The target is a bacterial DJ-1/PfpI domain-containing protein: MVVTSADKFDDHHKTGVWFEEFAVPYLDFLNNGYIVTVASPKGGAAPIDPRSEHILENIKWKEAKKALNDTVPINTVDFTLYDALVLPGGHGPILDLYKDQDLAEIIRDFSKRHKLIAAICHGPAGLLSAKTDENIPFVNGRKVTAFTNDEEAEAKMNNLVPFFVEDALKDAGAFFMQEPEGEINVIEDDNLITAQNYQSSEQFAQAIINYLDRE

The starting design is a 64-residue minibinder: GEIRMSIRVELVETDDGVKWVIIVELDGRETEYVADDVDEMQEQKRPLVALRKAIKEENRRRRR

Folding the sequences together gives this model.
């Protein structure tokens, strides 16, 4: 799992990993007998979006939070040893992952080897980092979803974000698939699984598990 | 017949604190492994995950 290292838009507007989008898949993967490594661009403590911290009262969430306290730097991980790349959201990815060159290389390698790539909410912004060997955006011609423009407006973030993930994916040539705001939506396009919002976290995790069990 | 292996993990509260329990079912037999933290749990699980993968690959070969 690769999470953001970005903790703020500016000194007055904090951001980070949306905790549920990390913790639900993380625990589901561990509970289903998978080995999980949690990485971030900077390594060390990954920031949690303060708006998502209200769920930390349960012991299982406290255990999941420990994984975010000491993440591995992306550039130190041998991703050839892994079967899946999973990108949780929160607004952080639109600040760092969308242009991360280490992440771009992993996406290219996973695409060539037909390995699973999965992303939820703003995590699909990380897919924008990557182009094919033909210099075409990785998402070009792919069916995807992400946090929608309507959901950004409902969250009152539309005047703060540097770009809209929905628009950026469309501009890169993706076929953007959406449901109404807050509705569960998970899209599987071959080896690419995307989910719209934090409400989709459980279904997102289950789709990944089902995909990997088929293999 | 085919040998099947499943691995699941449960988080359990005990008098000594929180434990990670690895539950392995192999050929109708269940075995439990206990770890005190997630790092220990993942290290104990690593060879079990490798064994499950090898069993799946052997089952695919025999289906041909």
């Amino acid at each position: 799992m690769v999470v953001t290292s970005a903790d703020k838009f500016d000194d007055h507007h904090k951001t980070g990993v949306w905790f549920e989008e990390f913790a639900v898949p993380y625990l589901d993967f561990l509970n289903n007998g998978y080995i999980v490594t949690v990485a971030s661009p900077k390594g060390g403590a990954a920031p949690i979006d303060p708006r998502s911290e209200h769920i930390l009262e349960n012991i299982k969430w406290k255990e999941a939070k420990k994984a975010l306290n000491d993440t591995v730097p992306i550039n130190t991980v041998d991703f050839t040893l892994y079967d899946a790349l999973v990108l949780p959201g929160g607004h952080g990815p639109i600040l760092d992952l969308y242009k991360d060159q280490d992440l771009a290389e992993i996406i290219r390698d996973f695409s060539k080897r037909h390995k699973l790539i999965a992303a939820i909410c703003h995590g699909p912004a990380g897919l924008l980092s990557a182009k094919t060997d033909e210099n075409i955006p990785f998402v070009n011609g792919r069916k995807v979803t992400a946090f929608t423009n309507d959901e950004e407006a409902e969250a009152k973030m539309n005047n703060l974000v540097p770009f809209f993930v929905e628009d950026a994916l469309k501009d890169a040539g993706a076929f953007f698939m959406q449901e109404p705001e807050g509705e569960i939506n998970v899209i599987e396009d071959d080896n690419l699984i995307t989910a719209q919002n934090y409400q989709s976290s459980e279904q997102f995790a289950q789709a990944i598990i089902n995909y990997l069990d088929r293999e | 017949g085919e040998i099947r292996m499943s691995i699941r993990v449960e988080l359990v509260e005990t008098d000594d604190g929180v434990k990670w329990v690895i539950i392995v079912e192999l050929d109708g037999r269940e075995t439990e492994y206990v770890a005190d933290d997630v790092d220990e749990m993942q290290e104990q699980k690593r060879p079990l995950v490798a064994l499950r993968k090898a069993i799946k690959e052997e089952n695919r070969r025999r289906r041909r």

The site centers on a target helix carrying L30, N31 and N32, and the following loop from G33 to V36. Target residues I59, K60 and E63 form a second patch, and the C-terminal end a third. The binder meets this surface with its first two strands and its helix. All structures and binding outcomes here are computed predictions, and none comes from an assay.

What happens if we make Q42→R and K45→L in the binder's helix?

Prediction: The pair is strongly disfavored by the calculation. Originally, Q42 rests against target L30 and I35 and hydrogen-bonds to the V36 backbone, while K45 bonds to the target backbone at L30 and Y34. The variant cannot be placed reliably, so the starting design remains the current lead.

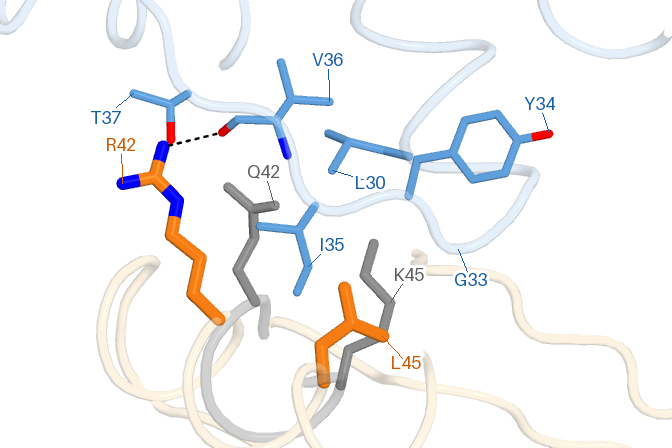
Q42→R and K45→L beside target L30 and G33 to T37, with old side chains gray, new ones orange and target residues blue. Only one of the repeated predictions is pictured each time, with dashes for its possible hydrogen bonds; the text follows the consensus of the predictions, so the two can differ.

How about Q42→Y with V49→A, farther along the helix?

Prediction: This too is strongly disfavored. Both original residues touch target I35. A bulky ring and a shortened side chain may fit around it poorly, but without a dependable pose that is a guess.

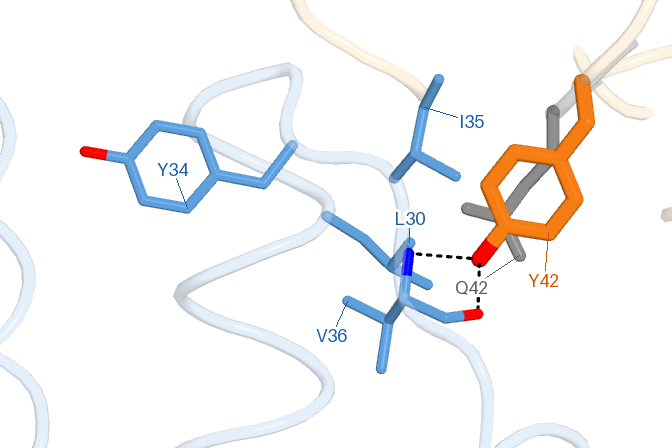
Q42→Y near target L30, Y34, I35 and V36.

Suppose we combine L11→F in the first strand with M41→Q in the helix?

Prediction: The calculation strongly disfavors the combination. L11 lies against target K60 and E63, and M41 against target L30. The variant has no trustworthy placement; crowding by phenylalanine or a polar amide beside leucine could each be responsible.

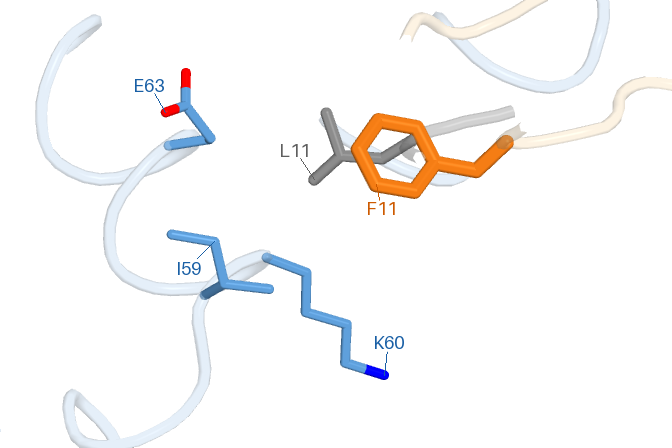
L11→F overlaid on the earlier pose, with target I59, K60 and E63.

What does R8→K do alone in the first strand?

Prediction: It is favored by the calculation and becomes the current lead. Arginine only grazes target N31, whereas lysine hydrogen-bonds to target N32. The charge is unchanged, so the shorter side chain probably positions its donor better.

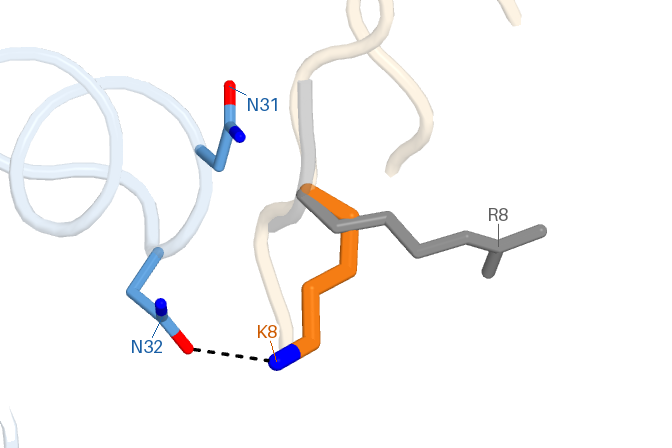
R8→K beside target N31 and N32.

With K8 in place, what follows from the helix mutations Q42→F and R60→K?

Prediction: They are heavily disfavored, and no convincing pose emerges. Phenylalanine cannot reproduce glutamine's hydrogen bond to target V36, and lysine may miss the target E215 backbone that R60 reaches.

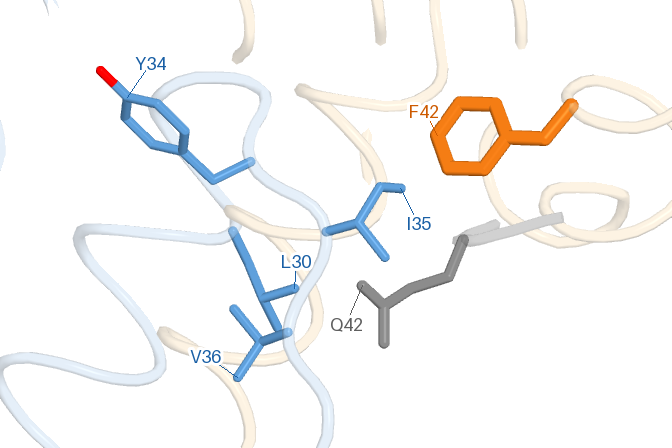
Q42→F overlaid on the earlier pose, with target L30, Y34, I35 and V36.

And E43→D with K45→A, also in the helix?

Prediction: The calculation favors this pair, and both join the current lead. Position 43 has no lasting target contact either way. Alanine gives up lysine's bonds to target L30 and Y34 and just brushes I35. Elsewhere, binder V9 gains contact with target N31 and binder K56 bonds to the target D213 backbone, while binder L11 leaves target I59. Perhaps the binder settles differently, though neither mutation can be credited alone.

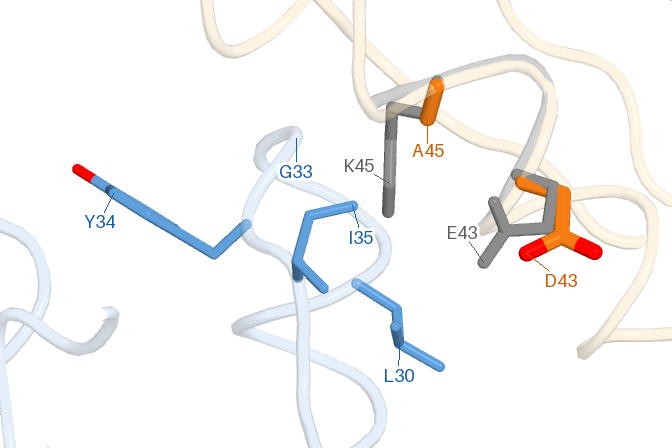
K45→A and E43→D, with target L30, G33, Y34 and I35.

What would you expect from V49→K and R52→Y, a helical turn apart?

Prediction: This round is disfavored. K49 trades contact with target I35 for G33, Y34 and a bond to the N32 backbone. Y52 bonds to target D213, abandoning arginine's bonds to the N32 and G33 backbone, and binder I7 loses G33. New links from binder K56 and R60 to the target's C-terminal end apparently fail to compensate.

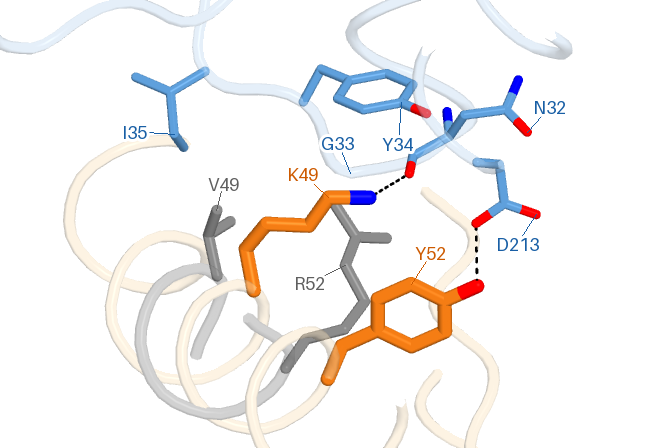
V49→K and R52→Y among target N32 to I35 and D213.

How does I7→N in the first strand fare alongside Q42→V?

Prediction: It is strongly disfavored, with no reliable pose. Asparagine puts a polar group where I7 covers target G33, and valine lacks the amide that reaches target V36. Either could hurt.

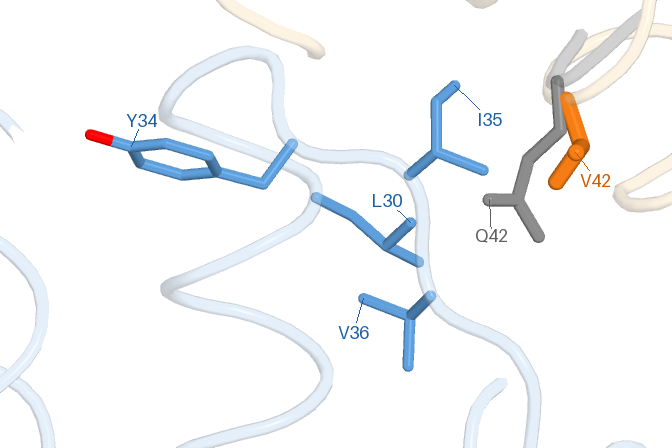
Q42→V overlaid on the earlier pose, with target L30, Y34, I35 and V36.

What if L11→I in the strand accompanies V49→A in the helix?

Prediction: Favored by the calculation, both enter the current lead. I11 keeps target K60 and E63 and adds I59, while A49 only skims target G33 and I35. Binder V9 gains a hydrogen bond to target N31, and binder W20 one to target E63. Isoleucine's branched shape suits strands and may help seat this one. V49→A is evidently tolerable here, casting suspicion on Q42→Y in the second round.

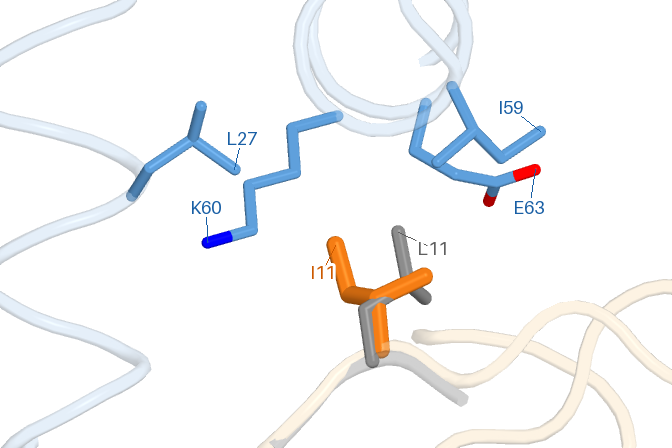
L11→I near target L27, I59, K60 and E63.

Where do E13→Y in the first strand and M41→F in the helix take us?

Prediction: The result is strongly disfavored. E13 hardly reaches target I59, whereas tyrosine spreads over I59, K60, K62 and E63 and bonds to the E63 backbone. F41 still touches target L30. However, binder V9 loses a bond to target N31, I11 loses target K60, and V18 loses target I59, suggesting that added bulk displaces the strands.

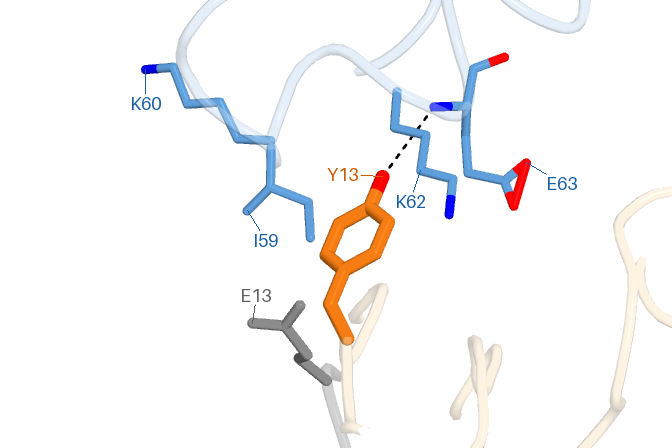
E13→Y with target I59, K60, K62 and E63.

What about the single helix mutation V38→F?

Prediction: The calculation disfavors it. Valine lightly touches target Y26 and L30; phenylalanine presses against L30. Binder M41 then loses L30, while binder V18 loses its contact, and W20 its bond, with target E63. The ring seems to compete for space already well used.

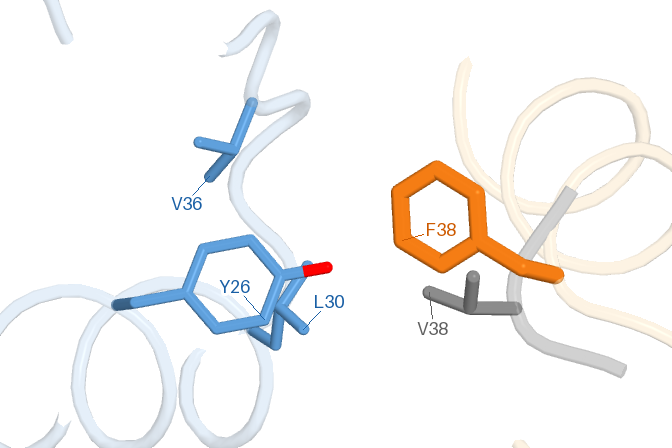
V38→F beside target Y26, L30 and V36.

How does the first strand take V9→F and E13→Q?

Prediction: The pair is sharply disfavored. Position 13 stays marginal at target I59. F9 touches target L30 and G33, but valine's contact and backbone hydrogen bonds with N31 vanish, and binder M41 loses L30. The larger side chain plausibly pries the strand away.

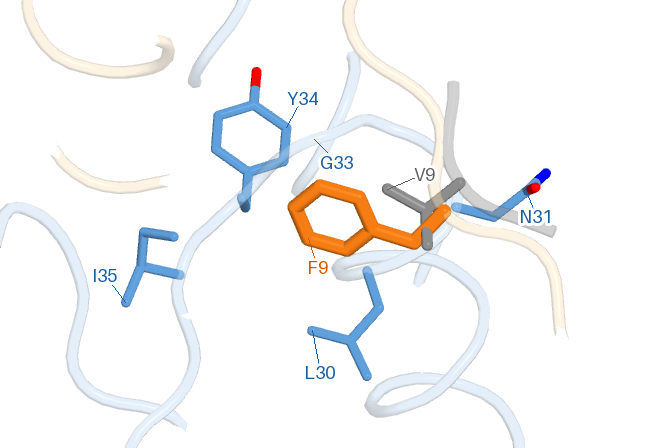
V9→F with target L30, N31 and G33 to I35.

What does M41→Y do by itself in the helix?

Prediction: It is strongly disfavored by the calculation. Tyrosine keeps methionine's contact with target L30 and adds a bond to its backbone, yet the main-chain bond between binder V9 and target N31 breaks. Both aromatics tried here coincide with disruption at V9, so a slender, flexible side chain probably fits better.

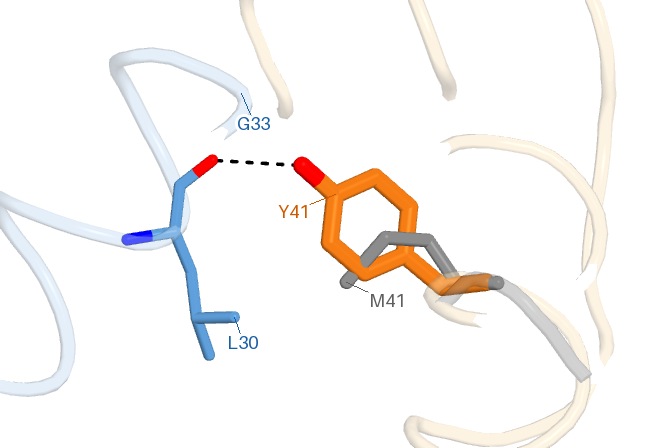
M41→Y beside target L30 and G33.

Suppose K8→R in the strand comes with Q42→R in the helix?

Prediction: The calculation strongly disfavors them. R8 touches target N31 instead of bonding to N32. R42 retains target I35 and the V36 bond but loses L30. Binder V9 shifts its backbone pairing from target N31 to L30, and binder I7 pairs with target G33, apparently a poorer alignment.

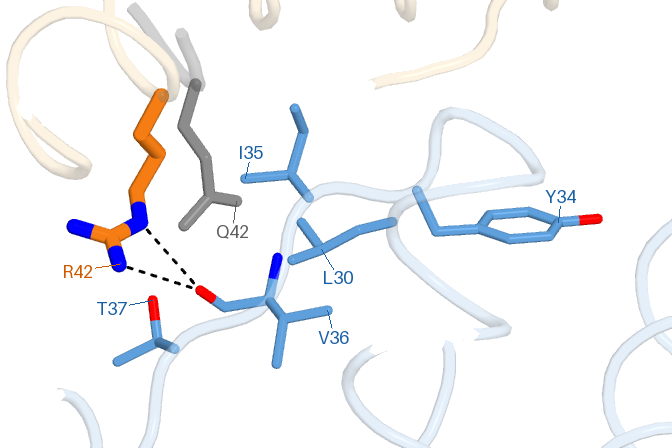
Q42→R near target L30 and Y34 to T37.

What comes of E32→R in the binder's third strand and A45→L in its helix?

Prediction: The calculation is essentially indifferent, so the current lead stands. Binder position 32 makes no persistent contact before or after. Leucine settles against target G33 and I35, which alanine scarcely engages, but the extra contact brings no clear benefit.

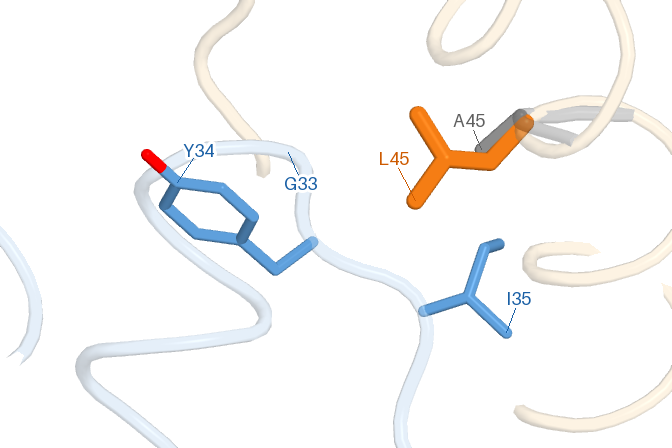
A45→L beside target G33, Y34 and I35.

And K56→Y with R60→K, toward the helix's end?

Prediction: These mutations are disfavored. K56 only grazes target L212 and D213; tyrosine bonds to the target R214 backbone and touches E215. K60, however, loses arginine's bond to the E215 backbone and most of its contact, which may outweigh that gain.

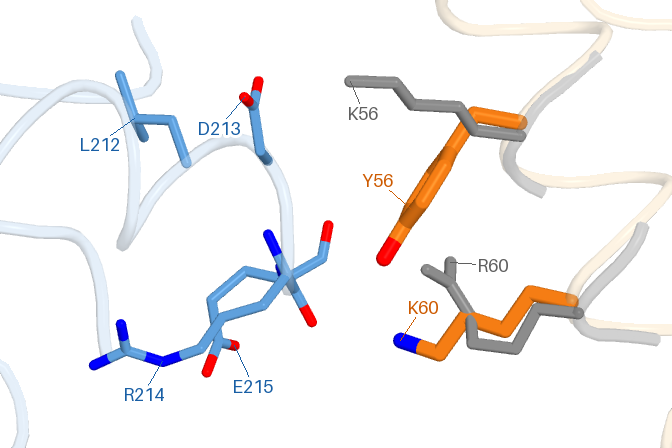
K56→Y and R60→K with target L212 to E215.

What happens with I7→F in the strand and K56→E in the helix?

Prediction: This round is heavily disfavored. F7 adds target N32 to its G33 contact, but binder V9 loses its backbone pairing with target N31, R52 its bond to target G33, and K53 its salt bridge to target D83. E56 holds no stable contact. Crowding by the ring and repulsion from target D213 are both plausible.

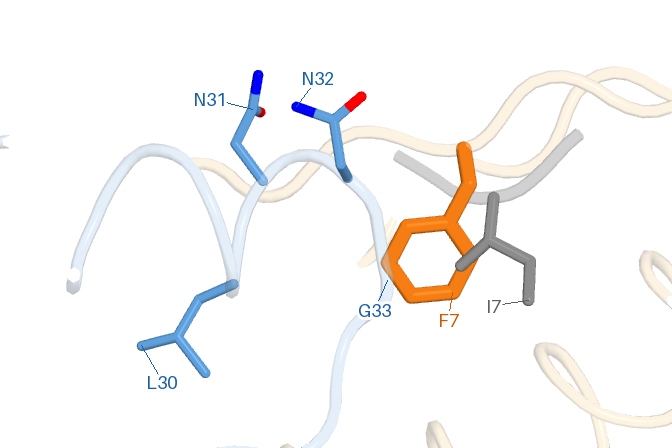
I7→F beside target L30 to G33.

How about R4→E in a binder loop and Q44→I in the helix?

Prediction: The pair is neither favored nor disfavored, and is not kept. Neither position steadily engages the target before or after, which probably explains why such different chemistry changes so little.

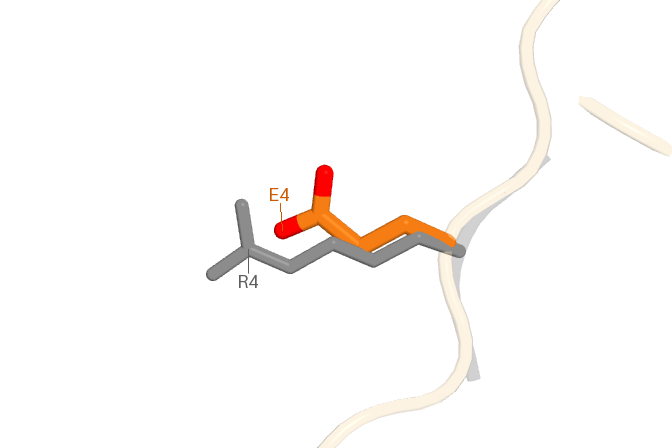
R4→E, with no target residue near enough to draw.

The best design overall, strongly favored over the start by the calculation, carries R8→K, L11→I, E43→D, K45→A and V49→A: GEIRMSIKVEIVETDDGVKWVIIVELDGRETEYVADDVDEMQDQARPLAALRKAIKEENRRRRR

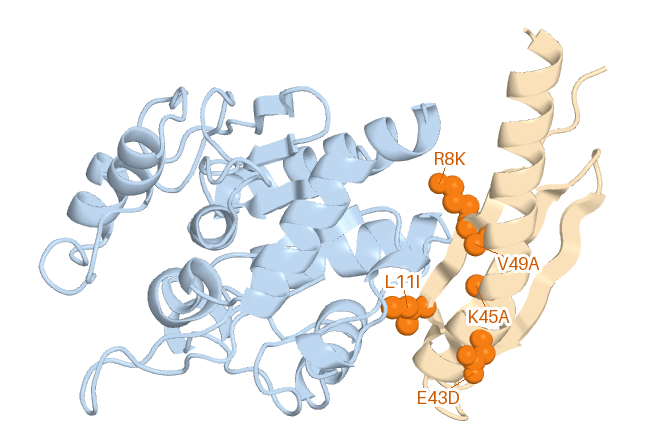
The final complex, with the target pale blue, the binder pale orange and mutated side chains as orange spheres.

So what does this target want? The predictions favor a binder strand with aliphatic side chains: I7 over target G33, V9 with its backbone paired to target N31, and I11 joining V18 and W20 on the target's I59, K60 and E63 patch. Lysine at position 8, reaching target N32, is the one gain isolated by a single mutation.

On the helix, they favor flexible M41 against target L30, and hydrogen-bond donors for exposed target backbone: Q42 for V36, R52 for N32 and G33, and R60 for E215. K53 supplies a positive charge for target D83. Every replacement of Q42 is strongly disfavored, though each comes with another mutation. Positions 45 and 49 can be small.

The predictions argue against aromatic rings at binder positions 38 and 41 and, less certainly, at 7, 9, 11 and 13. Above all, they disfavor new contacts that come at the cost of the strand's pairing with target N31.